Tuning a nanobody against an Enterococcus SseB domain protein

The target is an SseB protein N-terminal domain-containing protein from Enterococcus, possibly just one domain of it, with this sequence: MRARDLLTALTTTTQQEYQGIYLSRKETLVPFTTIAQDASGNLILFFEPNRPPLSIKELYTSLMLHKNLPLLYWDGEERQKVYGFREEDQQIIL

The starting binder is a 114-residue nanobody: QVQLVESGGGLVQAGGSLRLSCAASGSISPDAIRGWYRQAPGKQRELVAAILDEDRISYADSVKGRFTLSRDNAKNTVYLQMNSLKPEDTAVYYCNVFQKGFYWGQGTQVTVSS

Folding the sequences together gives this model.
Amino acid sequence: MRARDLLTALTTTTQQEYQGIYLSRKETLVPFTTIAQDASGNLILFFEPNRPPLSIKELYTSLMLHKNLPLLYWDGEERQKVYGFREEDQQIIL
Amino acid sequence: QVQLVESGGGLVQAGGSLRLSCAASGSISPDAIRGWYRQAPGKQRELVAAILDEDRISYADSVKGRFTLSRDNAKNTVYLQMNSLKPEDTAVYYCNVFQKGFYWGQGTQVTVSS
Repeated sequence: MRARDLLTALTTTTQQEYQGIYLSRKETLVPFTTIAQDASGNLILFFEPNRPPLSIKELYTSLMLHKNLPLLYWDGEERQKVYGFREEDQQIIL
Repeated sequence: QVQLVESGGGLVQAGGSLRLSCAASGSISPDAIRGWYRQAPGKQRELVAAILDEDRISYADSVKGRFTLSRDNAKNTVYLQMNSLKPEDTAVYYCNVFQKGFYWGQGTQVTVSS
């Protein structure tokens, strides 16, 4: 998907306050920590247990600034496609 | 809690102009993202324009050069000036604030006739 597609999907969220955005990895939630472009022009989301998390606002700002870029996430070994998200409590999980 | 009230929608001929207003009540963070989304029948809600921070503004490609987003902090109000309107701009326009989640207004209808 492109960054604008995730932005549109996030408008369907039902709660007014969220704690953050997470990746479910090996049944553990890992927080969103970094966003960057790669050499091919992809927007890459990073999730790391040992770094300070970035806010949902920081994600939204990046999605709006780079709305036409392809969107991927780093799973720790390779780039992966973003297919959508689910909600659990006040957490958004990719 | 934040409550948002849109006004200024209506029926206008193609090539005309409208100015939408969104008054907010409640506590809004100084760095909240404020803007407008729209939804045409049978389509997904899409971003029209948003103030990101320090007056950085993101516009949808389809409205660049025709729409201008601005705000009046004293009135806690965001404005969307819509010029050179086209039938394709026909939609319900929603005021939006994002800080820790989305806050939405009730929507205001904009109808552009040919």

Residues are numbered sequentially along each chain, not by an antibody scheme. The site on the target includes helical residues Leu7, Thr8, Thr11, Ile56, Lys57, Tyr60, Thr61, Met64 and Leu65, along with Ile92 in a strand. Target loops add Thr13, Gln15 through Tyr18, Lys67 and Asn68. The nanobody meets this surface with its three variable loops, CDR1 to CDR3, and part of its framework.

All structures and binding outcomes here are computed, and none is measured. Each round makes one substitution in the running best, initially the starting design, and is judged against it.

Binder Asp31 in CDR1 rests against target Lys57 and hydrogen-bonds to it through its own backbone. What does D31T do?

Prediction: The modelled interaction gets much weaker, and no reliable pose emerges. Threonine keeps the backbone but drops the negative charge, which may matter beside a lysine. Asp31 stays.

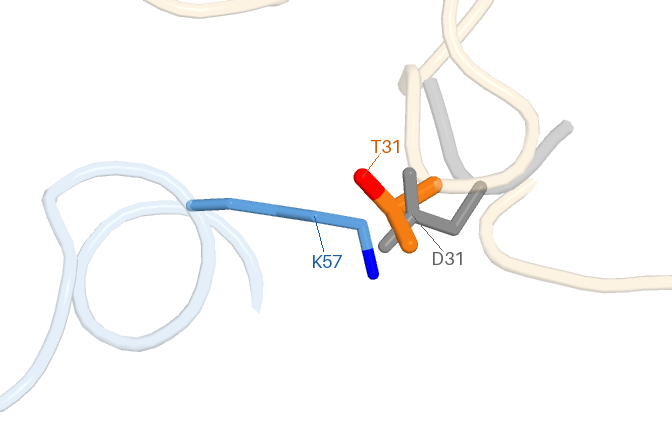
D31T is overlaid on the earlier pose near target Lys57, with the old side chain gray, the new one orange and the target residue blue. Each close-up shows one of several predicted models, with close polar atoms joined by dashes; a bond that most other predictions lack is treated as absent in the text.

In CDR3, binder Phe102 lies against target Leu10, Thr11 and Tyr60. How does F102T fare?

Prediction: Predicted affinity is lower, so the substitution is dropped. The variant's placement is uncertain, but a small polar side chain probably cannot cover the surface that the ring does.

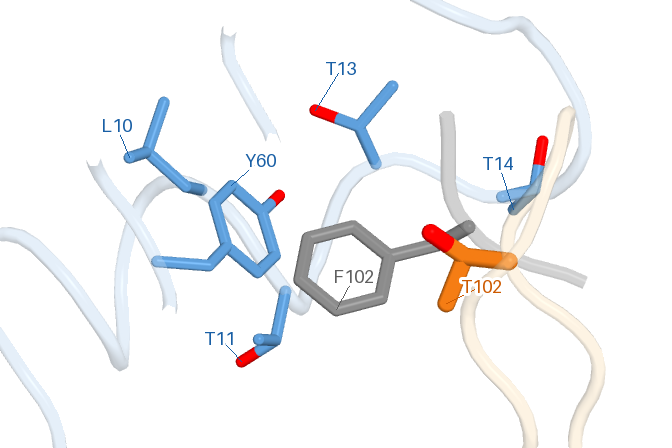
F102T is shown with target Leu10, Thr11, Thr13, Thr14 and Tyr60.

Binder Lys100, also in CDR3, touches target Glu17 and pairs backbone to backbone with target Tyr18. What follows from K100N?

Prediction: The variant is far inferior by the score and has no dependable pose. Lysine's length and positive charge plausibly suit the neighboring glutamate, and asparagine offers neither. Lys100 remains.

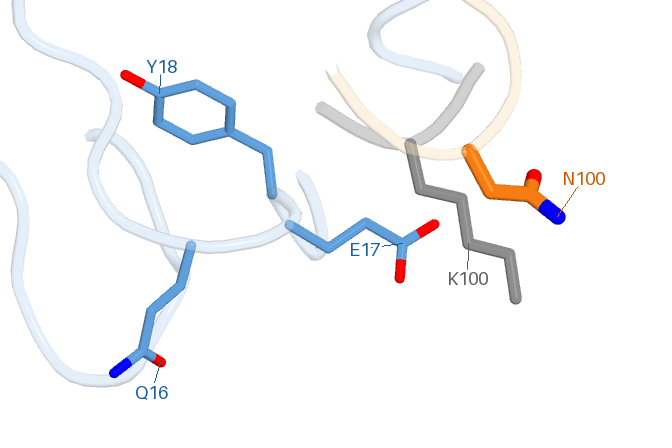
K100N appears beside target Gln16, Glu17 and Tyr18.

Further along CDR3, binder Tyr103 leans on target Gln16. What is the effect of Y103L?

Prediction: Predicted affinity is much lower, and tyrosine is retained. The new contacts are unclear, though a flat ring may lie against glutamine better than a branched aliphatic group does.

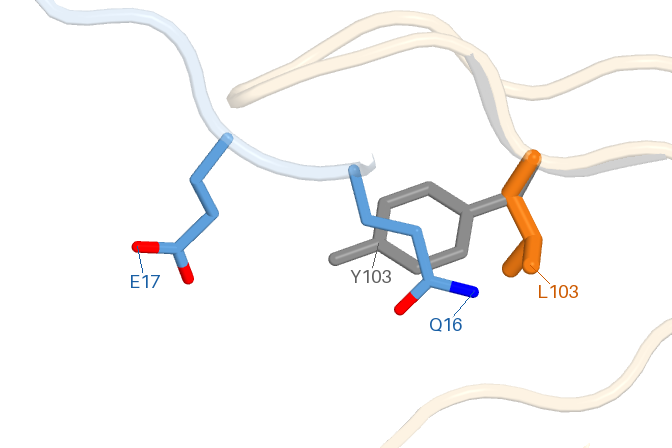
Y103L is overlaid on the earlier pose beside target Gln16 and Glu17.

Binder Ala50 in CDR2 touches target Met64. Which way does A50T move the design?

Prediction: The modelled interaction becomes far weaker, with no trustworthy pose. Space beside the methionine may be too tight or too nonpolar for threonine's branch and hydroxyl. Ala50 stays.

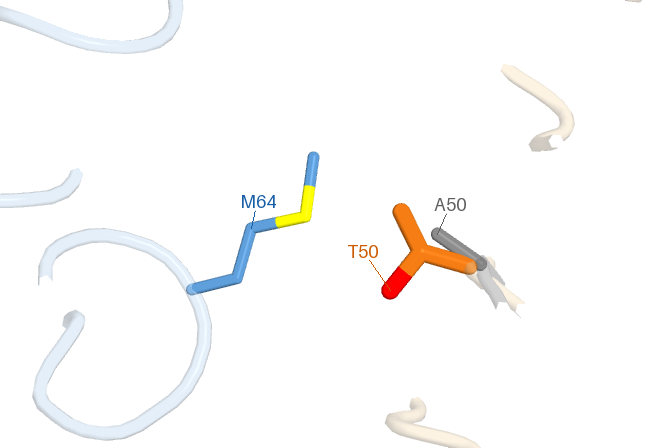
A50T is laid onto the earlier pose next to target Met64.

Binder Asp53 in CDR2 has no consistent contact with the target. What happens with D53F?

Prediction: By the score it is far inferior, and it is discarded. The complex cannot be placed with confidence, and the contacts do not explain the loss.

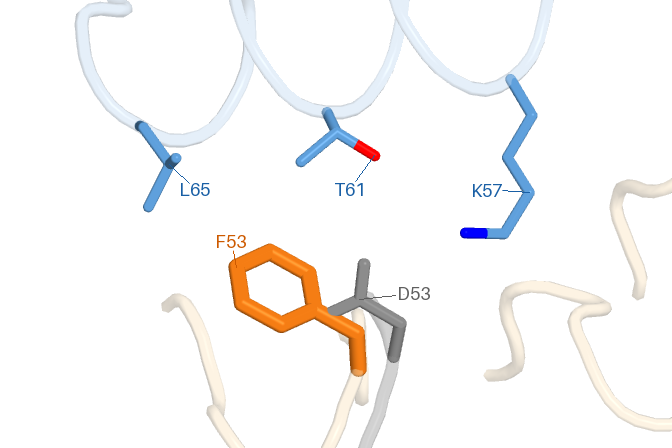
D53F is shown with target Lys57, Thr61 and Leu65.

Back in CDR1, binder Ile33 sits against target Lys57 and Met64. How does I33E compare?

Prediction: Predicted affinity is much lower, and the pose is unresolved. Glutamate could in principle pair with the lysine, but putting a charge against methionine probably costs more than such a pairing returns. Ile33 is kept.

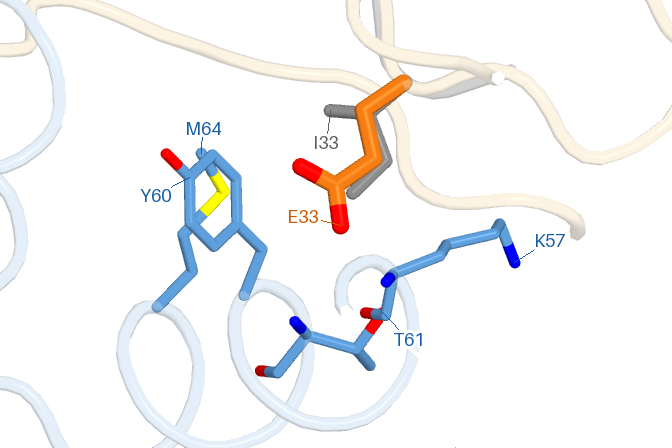
I33E is overlaid on the earlier pose among target Lys57, Tyr60, Thr61 and Met64.

Binder Arg56 in CDR2 only grazes target Thr61 and Leu65. What comes of R56G?

Prediction: Predicted affinity is essentially unchanged. Glycine makes no lasting contact, while binder Ile33 gains a contact with target Tyr60 and binder Tyr37 hydrogen-bonds to that same residue. The arginine seems to contribute little, and the starting design remains the running best.

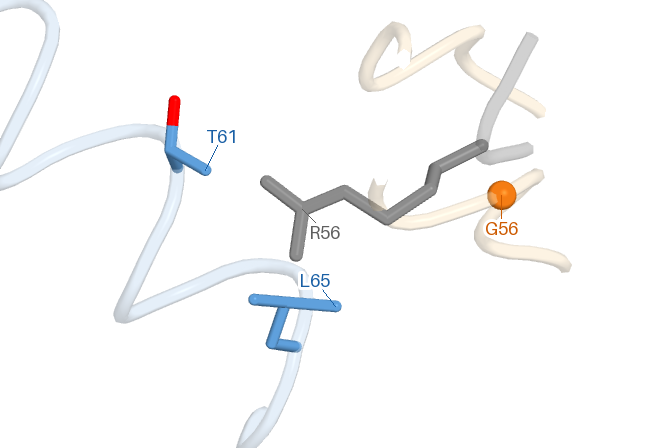
R56G appears near target Thr61 and Leu65.

Binder Leu52 in CDR2 nestles against target Met64 and Leu65. Where does L52M leave the design?

Prediction: The modelled interaction gets weaker, and no clear pose is found. Methionine is also hydrophobic, so leucine's particular shape may be what counts. Leu52 stays.

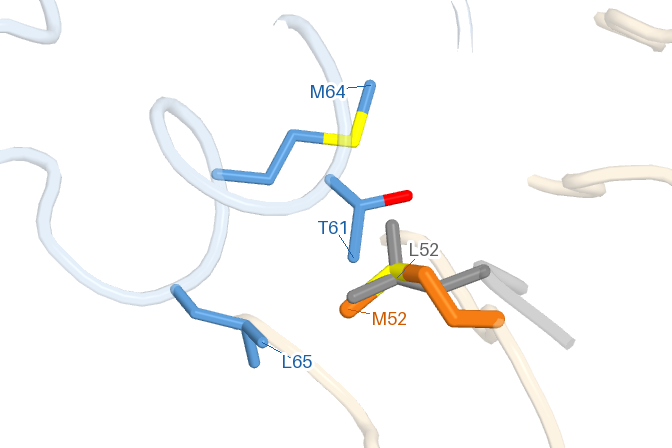
L52M is shown with target Thr61, Met64 and Leu65.

Binder Phe102 still covers target Leu10, Thr11 and Tyr60. What does F102D bring?

Prediction: Predicted affinity is far lower, and the binder's placement is unreliable. Aspartate removes the ring and would bury a charge in a largely nonpolar spot, which may be why it fares worse than threonine. It is not adopted.

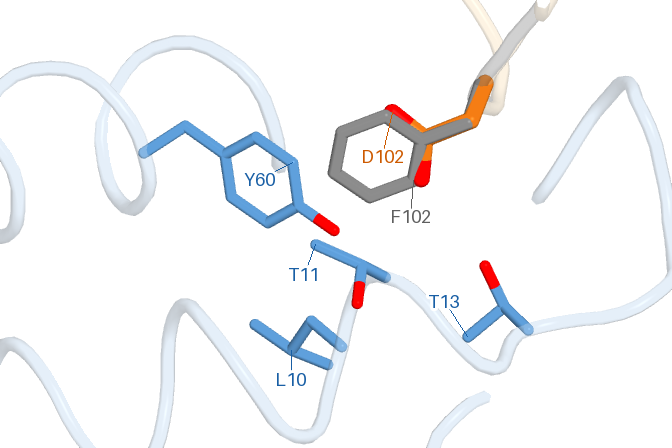
F102D is laid onto the earlier pose among target Leu10, Thr11, Thr13 and Tyr60.

Binder Ser58 in CDR2 hydrogen-bonds to the backbone of target Met64. What does S58V do?

Prediction: Predicted affinity is higher, and S58V enters the running best. Valine lies against target Met64 and Lys67, and binder Asp61 in the framework gains a salt bridge to that lysine. Nonpolar contact with the methionine and the lysine's hydrocarbon stem, together with the new charge pair, apparently outweighs the lost hydrogen bond.

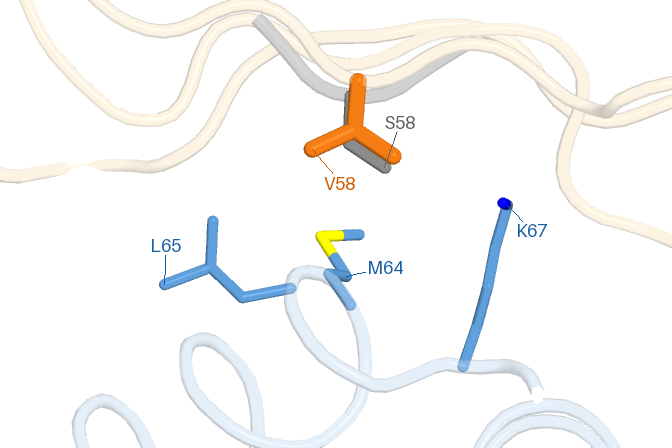
S58V appears beside target Met64, Leu65 and Lys67.

In the running best, binder Asp31 still touches target Lys57 and makes its backbone hydrogen bond there. How does D31E compare?

Prediction: The score is about level, so Asp31 stays. Glutamate keeps the backbone hydrogen bond but no longer rests against the lysine. Set beside the large loss with threonine, this suggests that negative charge matters more here than exact length.

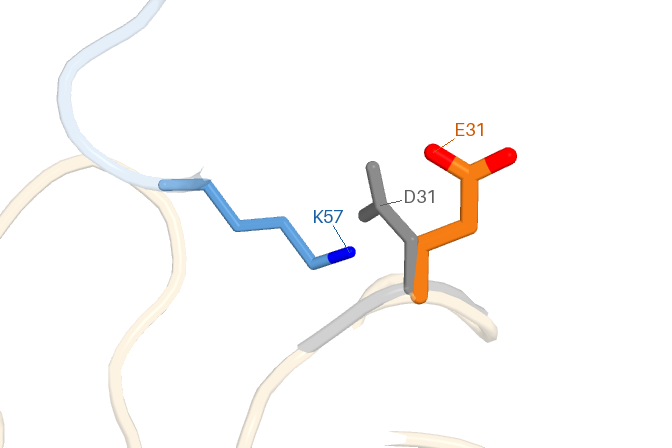
D31E is shown next to target Lys57.

In CDR3, the ring of binder Phe102 remains against target Leu10, Thr11 and Tyr60. What follows from F102W?

Prediction: The modelled interaction gets much stronger, and F102W joins S58V in the running best. Tryptophan touches target Leu10, Thr13, Tyr18, Ile56, Tyr60 and Ile92, and hydrogen-bonds to Tyr60. In the framework, binder Arg45 now meets target Thr11, while binder Leu47 leaves target Leu7. The larger ring system probably fills a hollow that phenylalanine only partly occupies, which also fits the losses with the smaller threonine and aspartate.

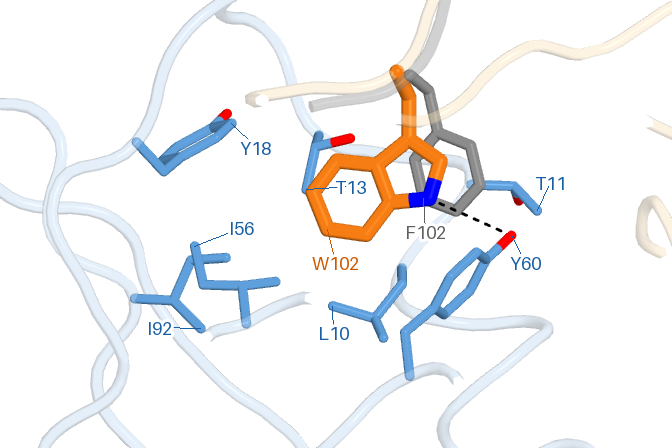
F102W appears among target Leu10, Thr11, Thr13, Tyr18, Ile56, Tyr60 and Ile92.

Next door, binder Gly101 now only brushes the target loop from Gln15 to Tyr18. What is the effect of G101N?

Prediction: It is far inferior by the score, and glycine stays. Asparagine lies against target Gln16 and Glu17 and hydrogen-bonds to the Glu17 backbone, while binder Trp102 picks up target Thr11. However, binder Asp31 loses a salt bridge that it makes with target Lys57 in the running best, and binder Ile33 and Tyr37 lose their links to target Tyr60. Fitting in a side chain may bend CDR3 or shift the binder, so that local gains are paid for elsewhere.

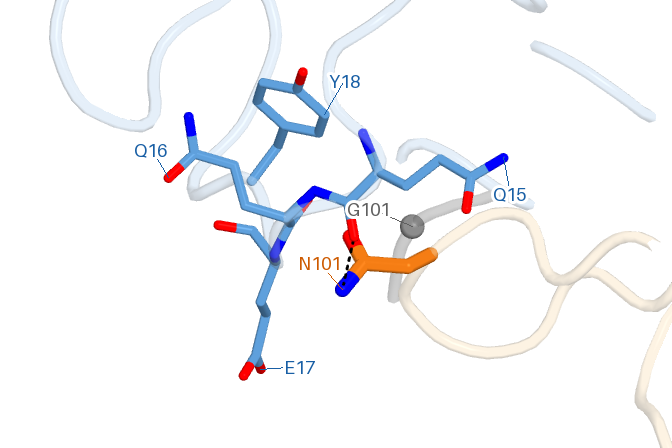
G101N is shown with target Gln15, Gln16, Glu17 and Tyr18.

Binder Phe98 in CDR3 presses against target Ile56, Lys57 and Tyr60. How does F98I fare?

Prediction: The variant is superior by the score and becomes the running best. Isoleucine keeps contact with target Ile56 and Tyr60. Binder Leu52 gains a backbone hydrogen bond to target Lys57 and a contact with target Thr61, and binder Trp102 reaches target Gln15. On the other side of the ledger, binder Asp31 loses its salt bridge, binder Tyr37 its hydrogen bond to target Tyr60, and binder Lys100 its contact with target Glu17. The smaller side chain may let CDR2 settle closer to the helix. Since G101N breaks the same salt bridge and hydrogen bond, those two losses alone are unlikely to explain that round.

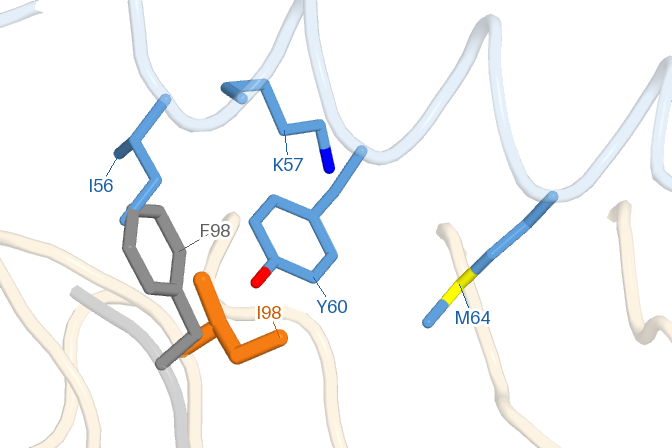
F98I appears beside target Ile56, Lys57, Tyr60 and Met64.

Binder Leu52 now touches target Thr61, Met64 and Leu65, with its backbone hydrogen-bonded to target Lys57. What comes of L52V?

Prediction: Predicted affinity is lower, so leucine is kept. Valine holds on to target Met64 and Leu65 but loses Thr61 and the hydrogen bond. Binder Asp31 and Arg56 gain contacts with target Lys57 and Leu65 respectively, and binder Asp61 forms a salt bridge with target Arg4. Meanwhile CDR3 loosens: Ile98 leaves target Ile56, Lys100 loses its backbone pairing with target Tyr18, and Trp102 leaves target Gln15. With methionine also inferior, this position seems to need both leucine's reach and its branching.

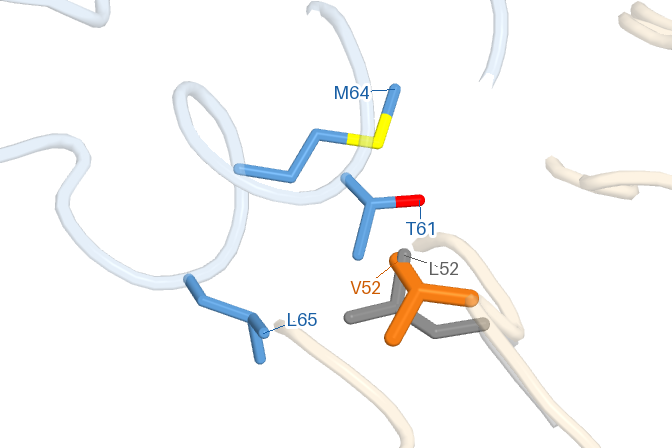
L52V is shown with target Thr61, Met64 and Leu65.

The best design overall is S58V/F98I/F102W. Its predicted affinity is far higher than that of the starting design, and its interface is modelled with confidence. Its sequence is: QVQLVESGGGLVQAGGSLRLSCAASGSISPDAIRGWYRQAPGKQRELVAAILDEDRIVYADSVKGRFTLSRDNAKNTVYLQMNSLKPEDTAVYYCNVIQKGWYWGQGTQVTVSS

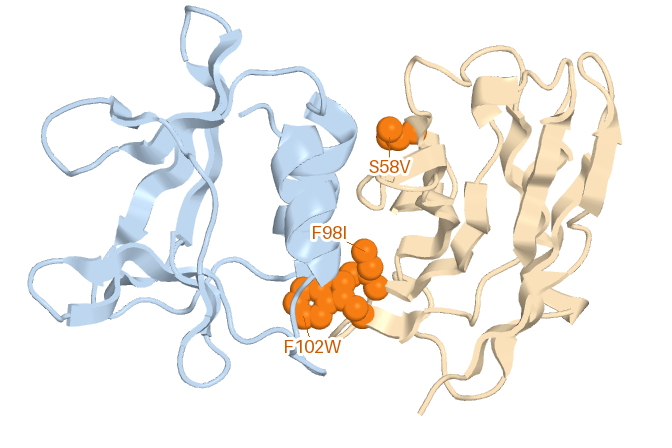
The whole final complex is shown with the target pale blue, the binder pale orange and the S58V/F98I/F102W side chains as orange spheres.

The predictions favor a binder that covers target Ile56, Tyr60 and Met64 with hydrophobic side chains of well-matched size. In CDR3, that means tryptophan at 102, reaching from target Tyr60 to Thr13 and Tyr18, together with isoleucine in place of phenylalanine at 98. Around target Met64, it means binder Ile33, a small Ala50, Leu52 and Val58. At the polar edges, the favored design has an acidic residue at 31 near target Lys57, binder Asp61 beside target Lys67 and Asn68, and binder Lys100 paired with the backbone of target Tyr18.

The predictions disfavor negative charge at binder positions 33 and 102, small polar residues at 102, and threonine at 31 or 50. They also argue for keeping binder Asp53, Gly101 and Tyr103, although none makes a firm contact in the final complex: a side chain that hardly meets the target is not necessarily free to change.